The target was the putative septation protein SpoVG from Exiguobacterium sibiricum: MNVTDVKIRRVVAEGRMKALASITLDHEFVVHDLRVIEGNSGLFVAMPSKRTQEGIFRDVAHPINALMRKKVEDSVLEAYAIREENGEASELELAALEATDPS

The starting binder was an antibody Fv: VH: QVQLVQSGAEVKKPGASVKVSCKASGYISTFLYMHWVRQAPGQGLEWMGRILPVFGTAKYAPRLQDRVTMTRDTSTSTVYMELSSLRSEDTAVYYCARPGGRFGPGDIGIKYWGQGTTVTVSS VL: DVVMTQSPLSLPVTLGQPASISCKSSQSVLDSDGNNILNWFQQRPGQSPRRLIYKASNRSSGVPDRFSGSGSGTDFTLKISRVEAEDVGVYYCMQMNIFSSTFGQGTRLEIK

A model of the two together, with the target as the first chain:
Amino acid sequence: MNVTDVKIRRVVAEGRMKALASITLDHEFVVHDLRVIEGNSGLFVAMPSKRTQEGIFRDVAHPINALMRKKVEDSVLEAYAIREENGEASELELAALEATDPS
Amino acid sequence: QVQLVQSGAEVKKPGASVKVSCKASGYISTFLYMHWVRQAPGQGLEWMGRILPVFGTAKYAPRLQDRVTMTRDTSTSTVYMELSSLRSEDTAVYYCARPGGRFGPGDIGIKYWGQGTTVTVSS
Amino acid sequence: DVVMTQSPLSLPVTLGQPASISCKSSQSVLDSDGNNILNWFQQRPGQSPRRLIYKASNRSSGVPDRFSGSGSGTDFTLKISRVEAEDVGVYYCMQMNIFSSTFGQGTRLEIK
Repeated sequence: MNVTDVKIRRVVAEGRMKALASITLDHEFVVHDLRVIEGNSGLFVAMPSKRTQEGIFRDVAHPINALMRKKVEDSVLEAYAIREENGEASELELAALEATDPS
Repeated sequence: QVQLVQSGAEVKKPGASVKVSCKASGYISTFLYMHWVRQAPGQGLEWMGRILPVFGTAKYAPRLQDRVTMTRDTSTSTVYMELSSLRSEDTAVYYCARPGGRFGPGDIGIKYWGQGTTVTVSS
Repeated sequence: DVVMTQSPLSLPVTLGQPASISCKSSQSVLDSDGNNILNWFQQRPGQSPRRLIYKASNRSSGVPDRFSGSGSGTDFTLKISRVEAEDVGVYYCMQMNIFSSTFGQGTRLEIK
């Protein structure tokens, strides 16, 4: 299972949360509301979650093994880094990166 | 397995600068901080600062911020610490150190340490 | 700056006896997720530091179960249930947040 698209939305000016992200899996399935967070060890990606009636946050979607977790995190963080370094990367540049994903 | 390999020992005169390198191997991530910590002879550990390699952005200990600069070369998985206007009290072993990861038991706090680089400042 | 204060600074212990090291911070070390970002390191003579405990109470892989950490907020303790000869060295607590990190002064553990 591969991350085939990443969309970075909003960079929060203050605090730990730096961006929202959506990922597309195998060109077929989209997961929204991933978050890029600056934590105590560096940048990481929080999975989408809901607050229960008890006030506890529970993930609604998450990787179940280390390999898939690494794929999701690396894809999102690399997309975030590209956006931050170049301001907003051109759509042509993003399209070229996606076009180099052959089957 | 992560390994951090530092540059060799250095002898400097007061007023000079020193630049120590730290090359990472194994699981490499530009999204994890690299920390620098020093230890003067017979003394405790002193945190100097940290760098986020993906952006090259750093935060420094207030006591050192006017003399320390941290940089990186992501193509070689190497970070650098440069300390200027050296004094005899800067004589120390200098360590790079990295967190275990972003998730799991080792994703918080420093876990991996370089072998140390001895910097001697003497006239 | 967050100041980390260890006590005692020198800790002579008889082999097989327990040891306890205190670490107090000038500010809470809780992060926004409610984790205590407090690490314990061991430095044997002539060696780089080795992490024993992270998040105040989690033992690092390969660390013997005679080591344990406890505490929350500003007051933390490292315990060794039975001191062995290989435990000789200096022990440091460390707080880490997104702005800075600080170490305690160190506690020298010696066999008497």

The site had two parts. One was a strand-and-loop stretch from target E38 to F44, with N40 and S41 at the turn and R16 on another loop. The other was a helical surface running from around K70 to E84, where acidic residues lay beside L77, Y80 and A81.

All the structures and outcomes here were computed, and none was measured. Binder residues are marked VH or VL, and unmarked residues belong to the target. Numbering is sequential along each chain and follows no antibody scheme. Each variant was built on the running best, initially the starting design.

## Variant 1: VH 31

The first replacement was F to I at VH position 31. The phenylalanine lay against L43, L77, E78 and A81, and its backbone hydrogen-bonded to that of L43.

Judged against the running best, the variant's predicted hold on the target was looser. Isoleucine kept the backbone bond and the L43 contact but no longer reached the helix. It was probably too short to bridge the two surfaces.

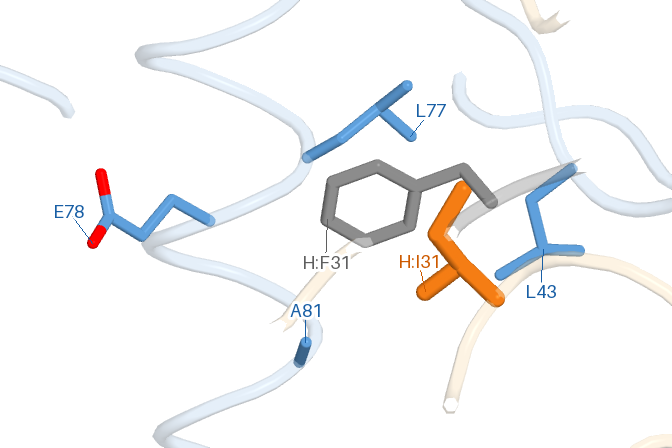
F to I at VH position 31, with the old side chain gray, the new one orange, and target L43, L77, E78 and A81 blue. These views use one predicted model apiece and draw its polar contacts as dashes; the text counts only contacts that most of the models share.

## Variant 2: VH 31 and VL 98

This variant combined F to N at VH position 31 with I to H at VL position 98. The phenylalanine spanned strand and helix, while the isoleucine rested on G39 and N40.

Together they brought a decline in predicted binding. The pose shifted, and VH N31 added a hydrogen bond to the L43 backbone but lost E78 and A81. VL H98 found no steady partner. Losing the ring was a plausible cause, though either replacement could have contributed.

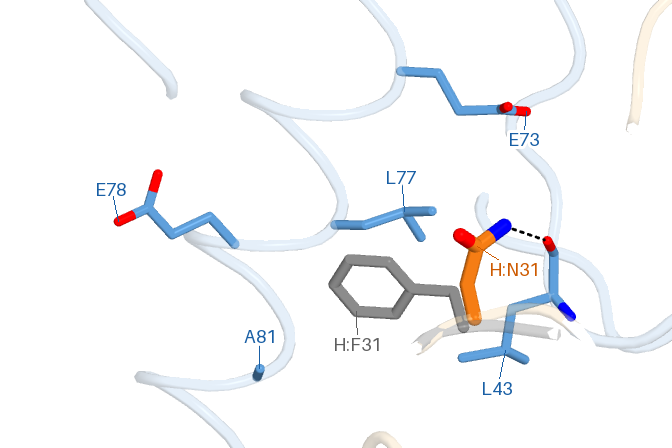
F to N at VH position 31, with target L43, E73, L77, E78 and A81.

## Variant 3: VH 99

Next came P to I at VH position 99, in CDR-H3, where the proline sat against S41.

I'd call this one a predicted loser for binding. Isoleucine made no lasting target contact. Neighboring glycines gained backbone bonds to S41, but VH R102 lost its salt bridge to D74. Proline's rigidity may have helped to position the loop.

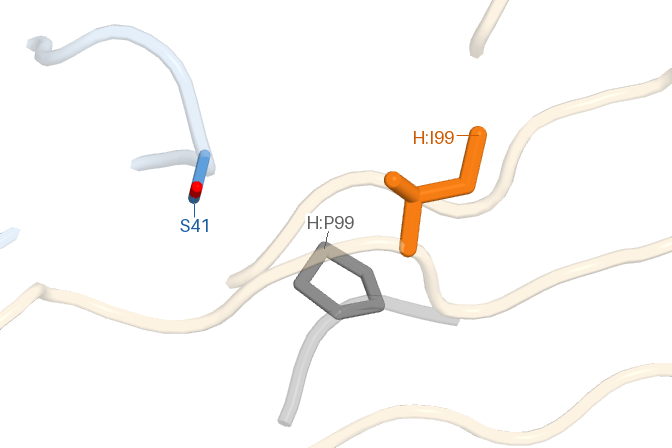
P to I at VH position 99, beside target S41.

## Variant 4: VH 99

The same proline beside S41 was changed again, this time P to Y at VH position 99.

According to the model, this likely diminished binding. Tyrosine touched N40 and S41 and hydrogen-bonded to the N40 backbone. However, VH Y33 lost contacts with E38 and G39, and the bridge from VH R102 to D74 broke again. Both results suggested that a larger, less constrained residue here disturbed its neighbors.

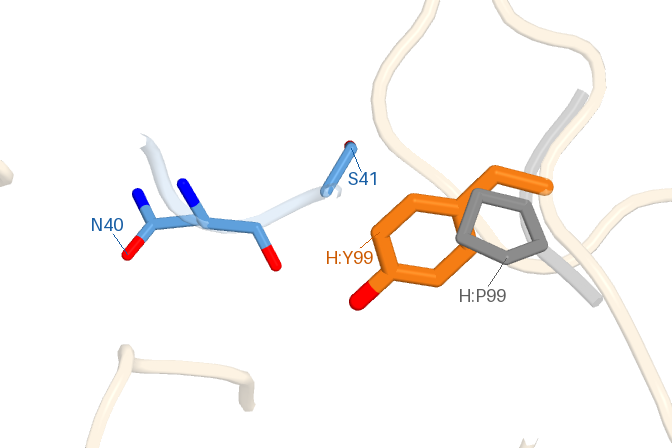
P to Y at VH position 99, with target N40 and S41.

## Variant 5: VH 108

The replacement was I to D at VH position 108, also in CDR-H3. The isoleucine only grazed S41.

The computed effect on binding was strongly favorable, and this variant became the running best. Aspartate settled against N40 and hydrogen-bonded to S41 through both backbone and side chain, while VL D31 gained a bond to N40. A small hydrogen-bond acceptor probably suited this polar turn much better than a hydrocarbon did.

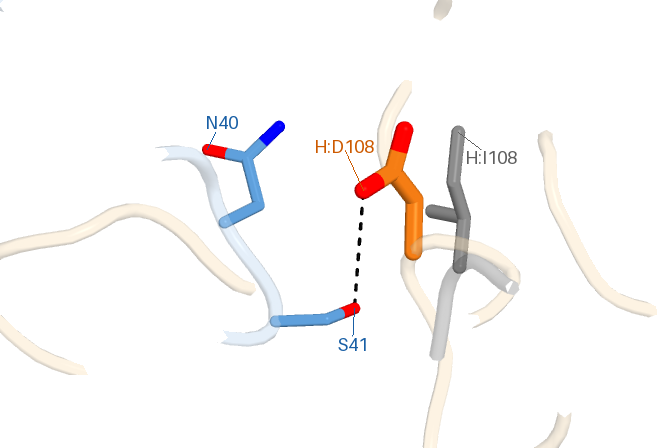
I to D at VH position 108, with target N40 and S41.

## Variant 6: VH 104

Here the replacement was G to S at VH position 104, where glycine had no regular contact with the target.

The modelled hold was neither firmer nor looser than that of the running best, so glycine stayed. Serine merely brushed A66 and R69, apparently too lightly to matter.

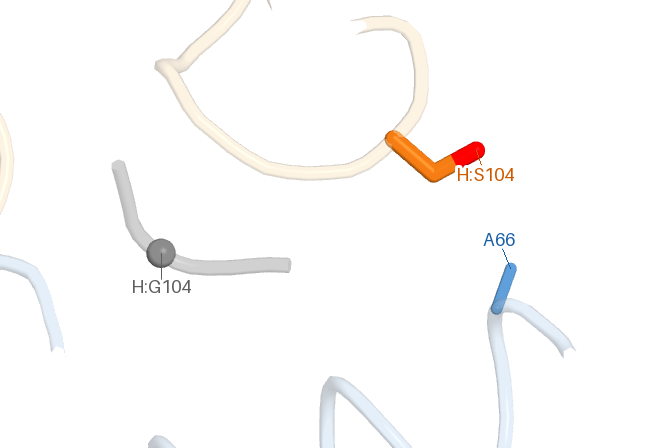
G to S at VH position 104 near target A66, with the old binder laid onto the new pose.

## Variant 7: VH 29 and VH 58

This variant paired S to D at VH position 29 with A to P at VH position 58. Neither original residue touched the target consistently.

The result was a slight improvement in predicted binding, and both replacements joined the running best. The new residues made no steady contact either, although VH F31 regained a contact with A81 that had lapsed in variant 5. An indirect effect on loop shape was possible, but the contacts did not show which replacement helped or why.

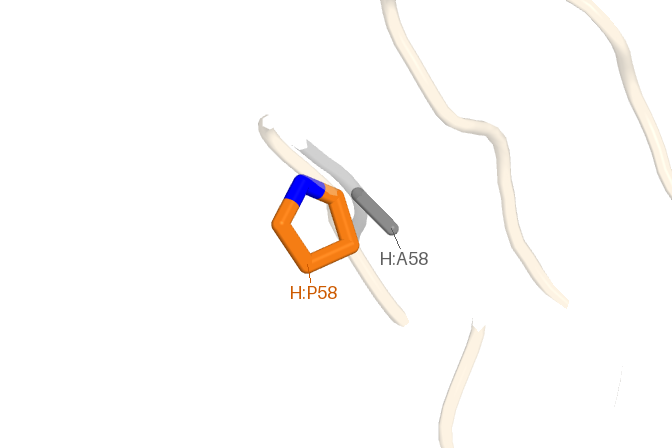
A to P at VH position 58, with no target residue near enough to draw.

## Variant 8: VH 103 and VH 108

The replacements were F to Y at VH position 103 and D to L at VH position 108. The phenylalanine leaned on R69 and K70, and the aspartate touched N40 and bonded to S41.

I'd count the pair a loss for predicted binding. Tyrosine lay against F44 instead, leucine only skimmed S41, and VL D31 lost its bond to N40. Removing the aspartate's polar contacts seemed the likelier cause, though this variant could not separate the two.

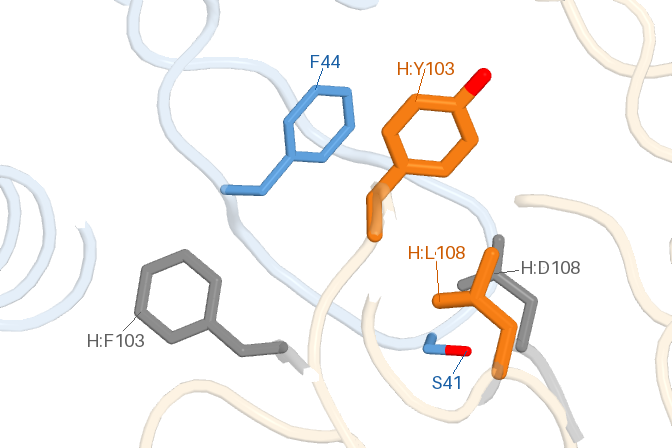
F to Y at VH position 103 and D to L at VH position 108 near target S41 and F44, with the old binder laid onto the new pose.

## Variant 9: VH 55

In CDR-H2, the replacement was F to I at VH position 55. The ring covered Y80, A81 and E84 on the helix.

The model indicated that this likely weakened binding a great deal. Isoleucine retained A81 and E84 but lost Y80, and VH F31 no longer nestled against L43 or A81. The ring probably both supplied an aromatic partner for Y80 and supported the neighboring hydrophobic contacts.

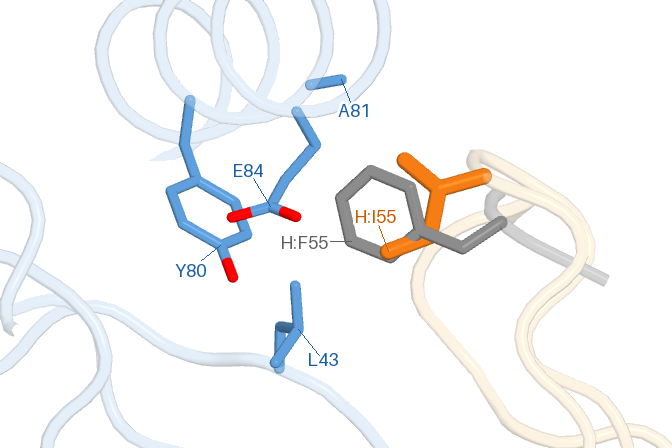
F to I at VH position 55, with target L43, Y80, A81 and E84.

## Variant 10: VL 32

This replacement was S to E at VL position 32, where serine hydrogen-bonded to R16.

The predicted effect on binding was about nil, and serine was kept. Glutamate formed a salt bridge with R16, as did neighboring VL D33, while VH Y33 lost its packing against E38. The new charge pairs may have repaid little more than the cost of shedding water.

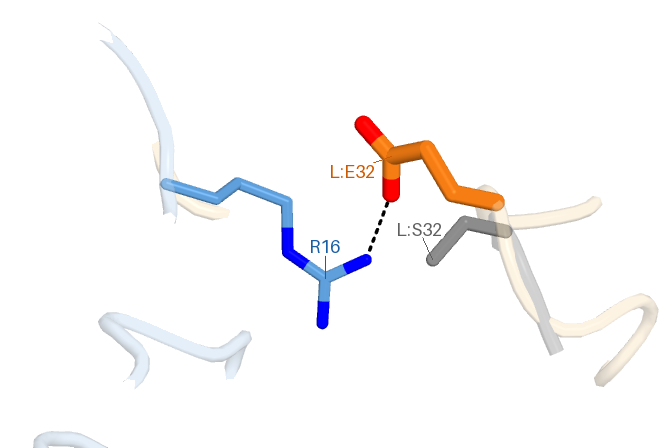
S to E at VL position 32, beside target R16.

## Variant 11: VH 55 and VH 107

Here F to I at VH position 55 came with D to Q at VH position 107. The ring lay on Y80, A81 and E84, whereas the aspartate scarcely reached S41.

Compared with the running best, the predicted hold was far looser. VH Q107 and nearby glycines made backbone bonds to S41, but the Y80 contact vanished again, as did the packing of VH F31 against L43 and A81. Given variant 9, losing the ring was probably enough to explain the drop.

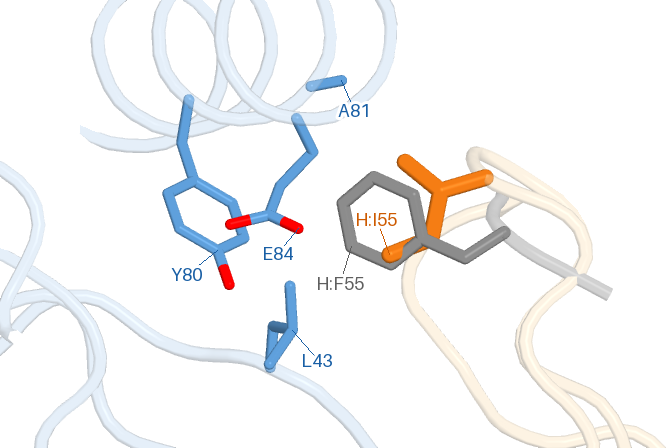
F to I at VH position 55, shown with target L43, Y80, A81 and E84.

## Variant 12: VH 55 and VL 31

This variant joined F to L at VH position 55 with D to H at VL position 31. The phenylalanine contacted Y80, A81 and E84, and the aspartate hydrogen-bonded to N40.

Introducing both lowered the computed binding. Leucine made only glancing contact with the helix, and histidine did little more at R16 and N40. Either could have been responsible, but the result was consistent with the helix preferring a broad aromatic ring.

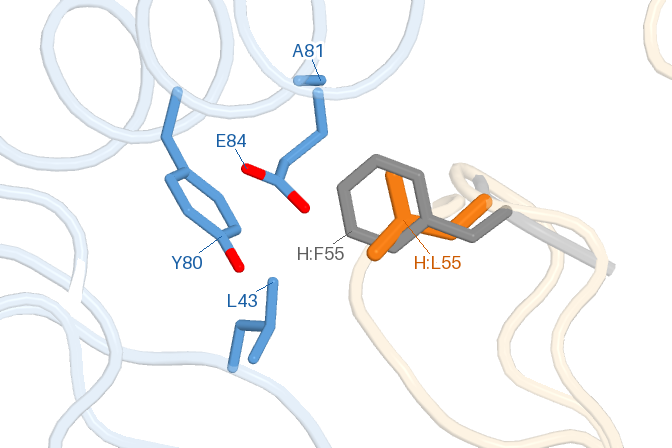
F to L at VH position 55, with target L43, Y80, A81 and E84.

## Variant 13: VH 33 and VL 98

The replacements were Y to F at VH position 33 and I to G at VL position 98. The tyrosine lay along E38, N40, S41 and G42, hydrogen-bonded to E38 and the G39 backbone, and paired its own backbone with that of S41. The isoleucine touched G39 and N40.

I'd call the pair neutral for predicted binding, and it was not carried forward. Phenylalanine preserved the packing and the backbone pairing without the hydroxyl's bonds, while glycine made no steady contact. Neither the hydroxyl nor the isoleucine seemed essential, unless their effects cancelled.

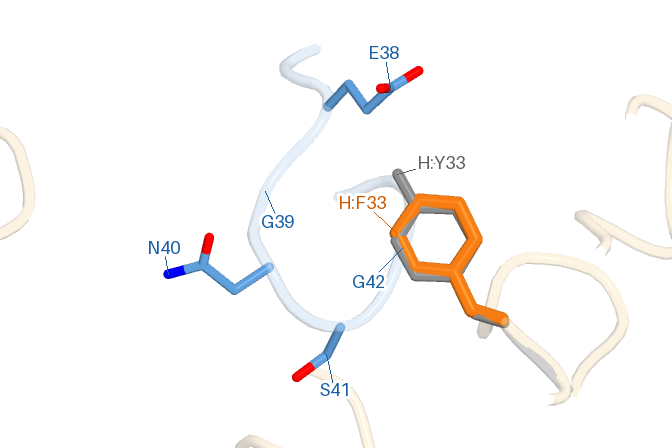
Y to F at VH position 33, with target E38 through G42.

## Variant 14: VH 102 and VH 103

Next were R to D at VH position 102 and F to N at VH position 103. The arginine formed salt bridges with E73 and D74 and touched L77, while the phenylalanine rested on R69 and K70.

From what the model said, these likely reduced binding. Both new residues were left with only faint contacts around R69 or E73. Putting a negative charge where a positive one had met an acidic patch was a plausible cause, although the asparagine's share was unknown.

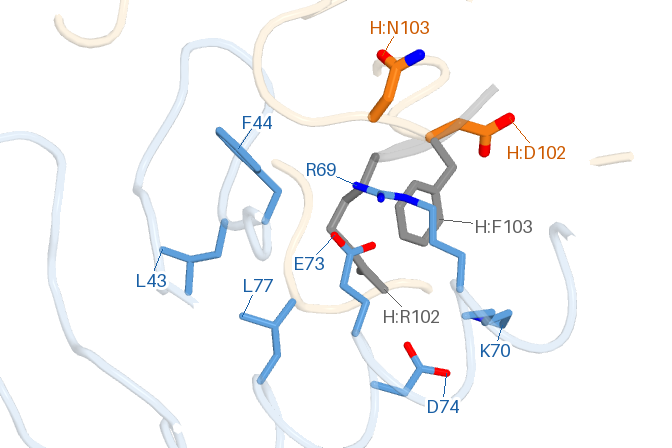
R to D at VH position 102 and F to N at VH position 103, with target residues including R69, K70, E73, D74 and L77.

## Variant 15: VL 37 and VL 97

This variant carried I to H at VL position 37 and N to R at VL position 97. Both original residues lightly brushed N40.

Their modelled effect on binding was unfavorable. Histidine still only grazed N40, and arginine had no steady partner. VL D31 and VL S32 lost their bonds to N40 and R16, but other contacts formed, so no clear explanation emerged.

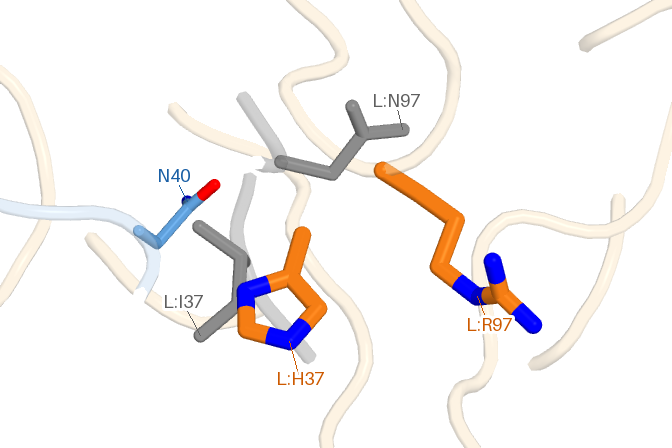
I to H at VL position 37 and N to R at VL position 97, near target N40.

## Variant 16: VH 102

The single replacement R to Y at VH position 102 changed the arginine that engaged E73, D74 and L77.

Set beside the running best, the variant had a looser predicted grip. Tyrosine lay against K70 and the salt bridges disappeared. New hydrogen bonds from VH Y27 to D74 and from the VH F103 backbone to E73 apparently could not stand in for a positive charge.

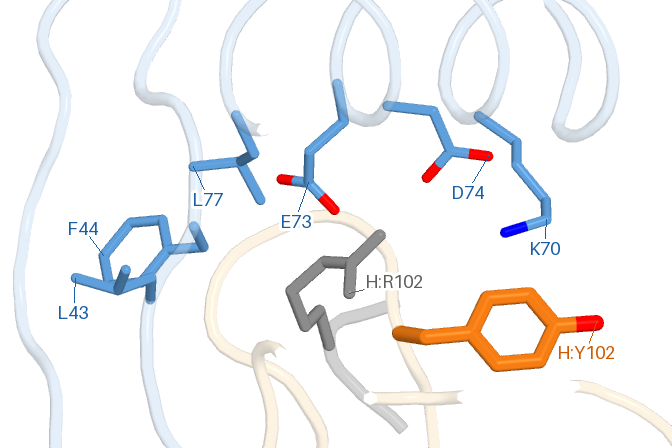
R to Y at VH position 102, with target residues including K70, E73, D74 and L77.

## Variant 17: VH 108

The replacement D to I at VH position 108 restored the starting residue. The aspartate had been touching N40 and hydrogen-bonding to S41.

Putting isoleucine back produced a decline in expected binding. Its backbone bonded to S41, but its side chain could not, and VL D31 lost its bond to N40. This supported the idea that the aspartate's polar side chain mattered at the turn.

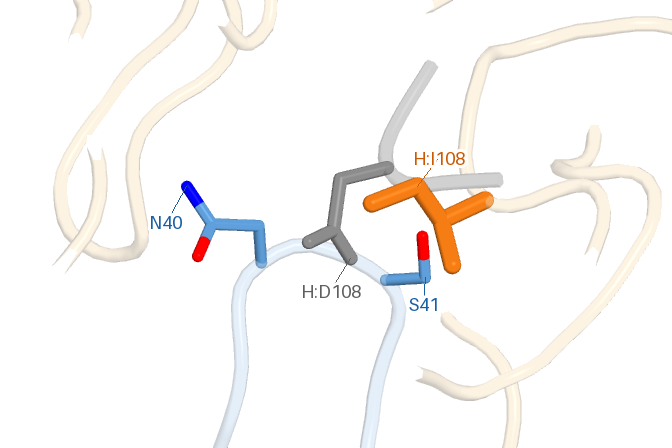
D to I at VH position 108, with target N40 and S41.

## Variant 18: VH 103

Here the replacement was F to K at VH position 103, where the ring sat against R69 and K70.

I'd call this a narrow winner for predicted binding, and it became the running best. Lysine lay against F44 instead, while VL D31 lost its bond to N40. Its long carbon chain may have suited F44, and its charge the acidic helix, though it formed no salt bridge. Tyrosine had also reached F44 in variant 8, but the accompanying replacement obscured its effect.

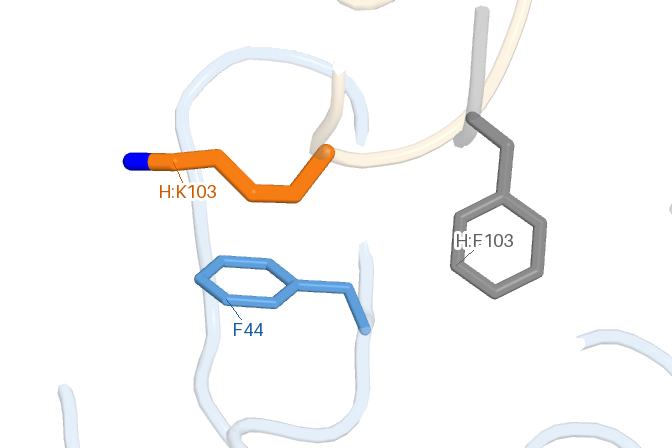
F to K at VH position 103 near target F44, with the old binder laid onto the new pose.

## Variant 19: VH 31

This replacement was F to L at VH position 31, whose ring contacted L43, L77, E78 and A81.

The model pointed to a large loss of binding. Leucine kept the backbone bond and touched L43 and L77, but missed E78 and A81. VH R102 also traded its D74 and L77 contacts for L43. As with isoleucine and asparagine, the smaller side chain probably could not fill the space between strand and helix.

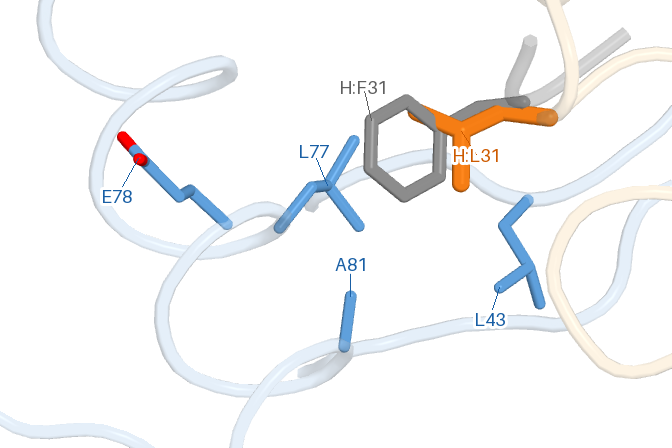
F to L at VH position 31, with target L43, L77, E78 and A81.

## What the predictions favored

The best design overall was variant 18, predicted to bind far better than the start and with a confidently modelled interface. It carried S to D at position 29, A to P at position 58, F to K at position 103 and I to D at position 108, all in VH.

Its sequence was: VH: QVQLVQSGAEVKKPGASVKVSCKASGYIDTFLYMHWVRQAPGQGLEWMGRILPVFGTPKYAPRLQDRVTMTRDTSTSTVYMELSSLRSEDTAVYYCARPGGRKGPGDDGIKYWGQGTTVTVSS VL: DVVMTQSPLSLPVTLGQPASISCKSSQSVLDSDGNNILNWFQQRPGQSPRRLIYKASNRSSGVPDRFSGSGSGTDFTLKISRVEAEDVGVYYCMQMNIFSSTFGQGTRLEIK

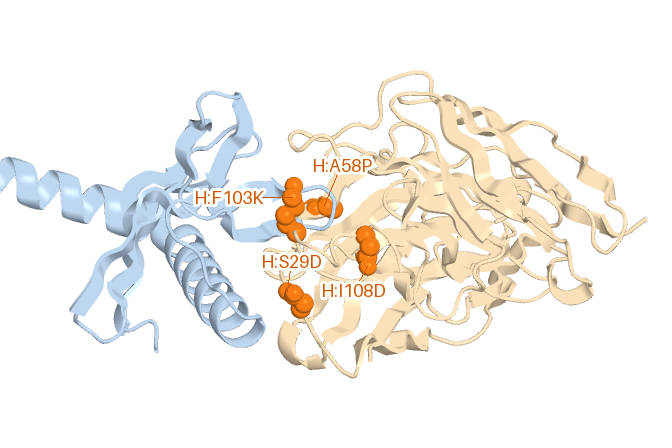
The whole final complex, with the target pale blue, the binder pale orange and the side chains that differ from the start as orange spheres.

Against target L43 and the helix, the predictions favored phenylalanine at both VH 31 and VH 55. Beside them, they favored a long, positively charged side chain at VH 102, where arginine paired with E73 and D74. Lysine at VH 103 added a little, as did VH D29 and VH P58 taken together.

At the N40 and S41 turn, they favored a small hydrogen-bond acceptor at VH 108, where aspartate gave the largest gain. Proline was preferred at VH 99. An aromatic ring at VH 33 covered the turn, and its hydroxyl appeared optional.

Extra salt bridges to R16 brought no predicted benefit. The choices to avoid, by these predictions, were smaller side chains at VH 31 or VH 55, even hydrophobic ones, along with bulky replacements at VH 99, loss of the positive charge at VH 102, and a hydrocarbon side chain at VH 108.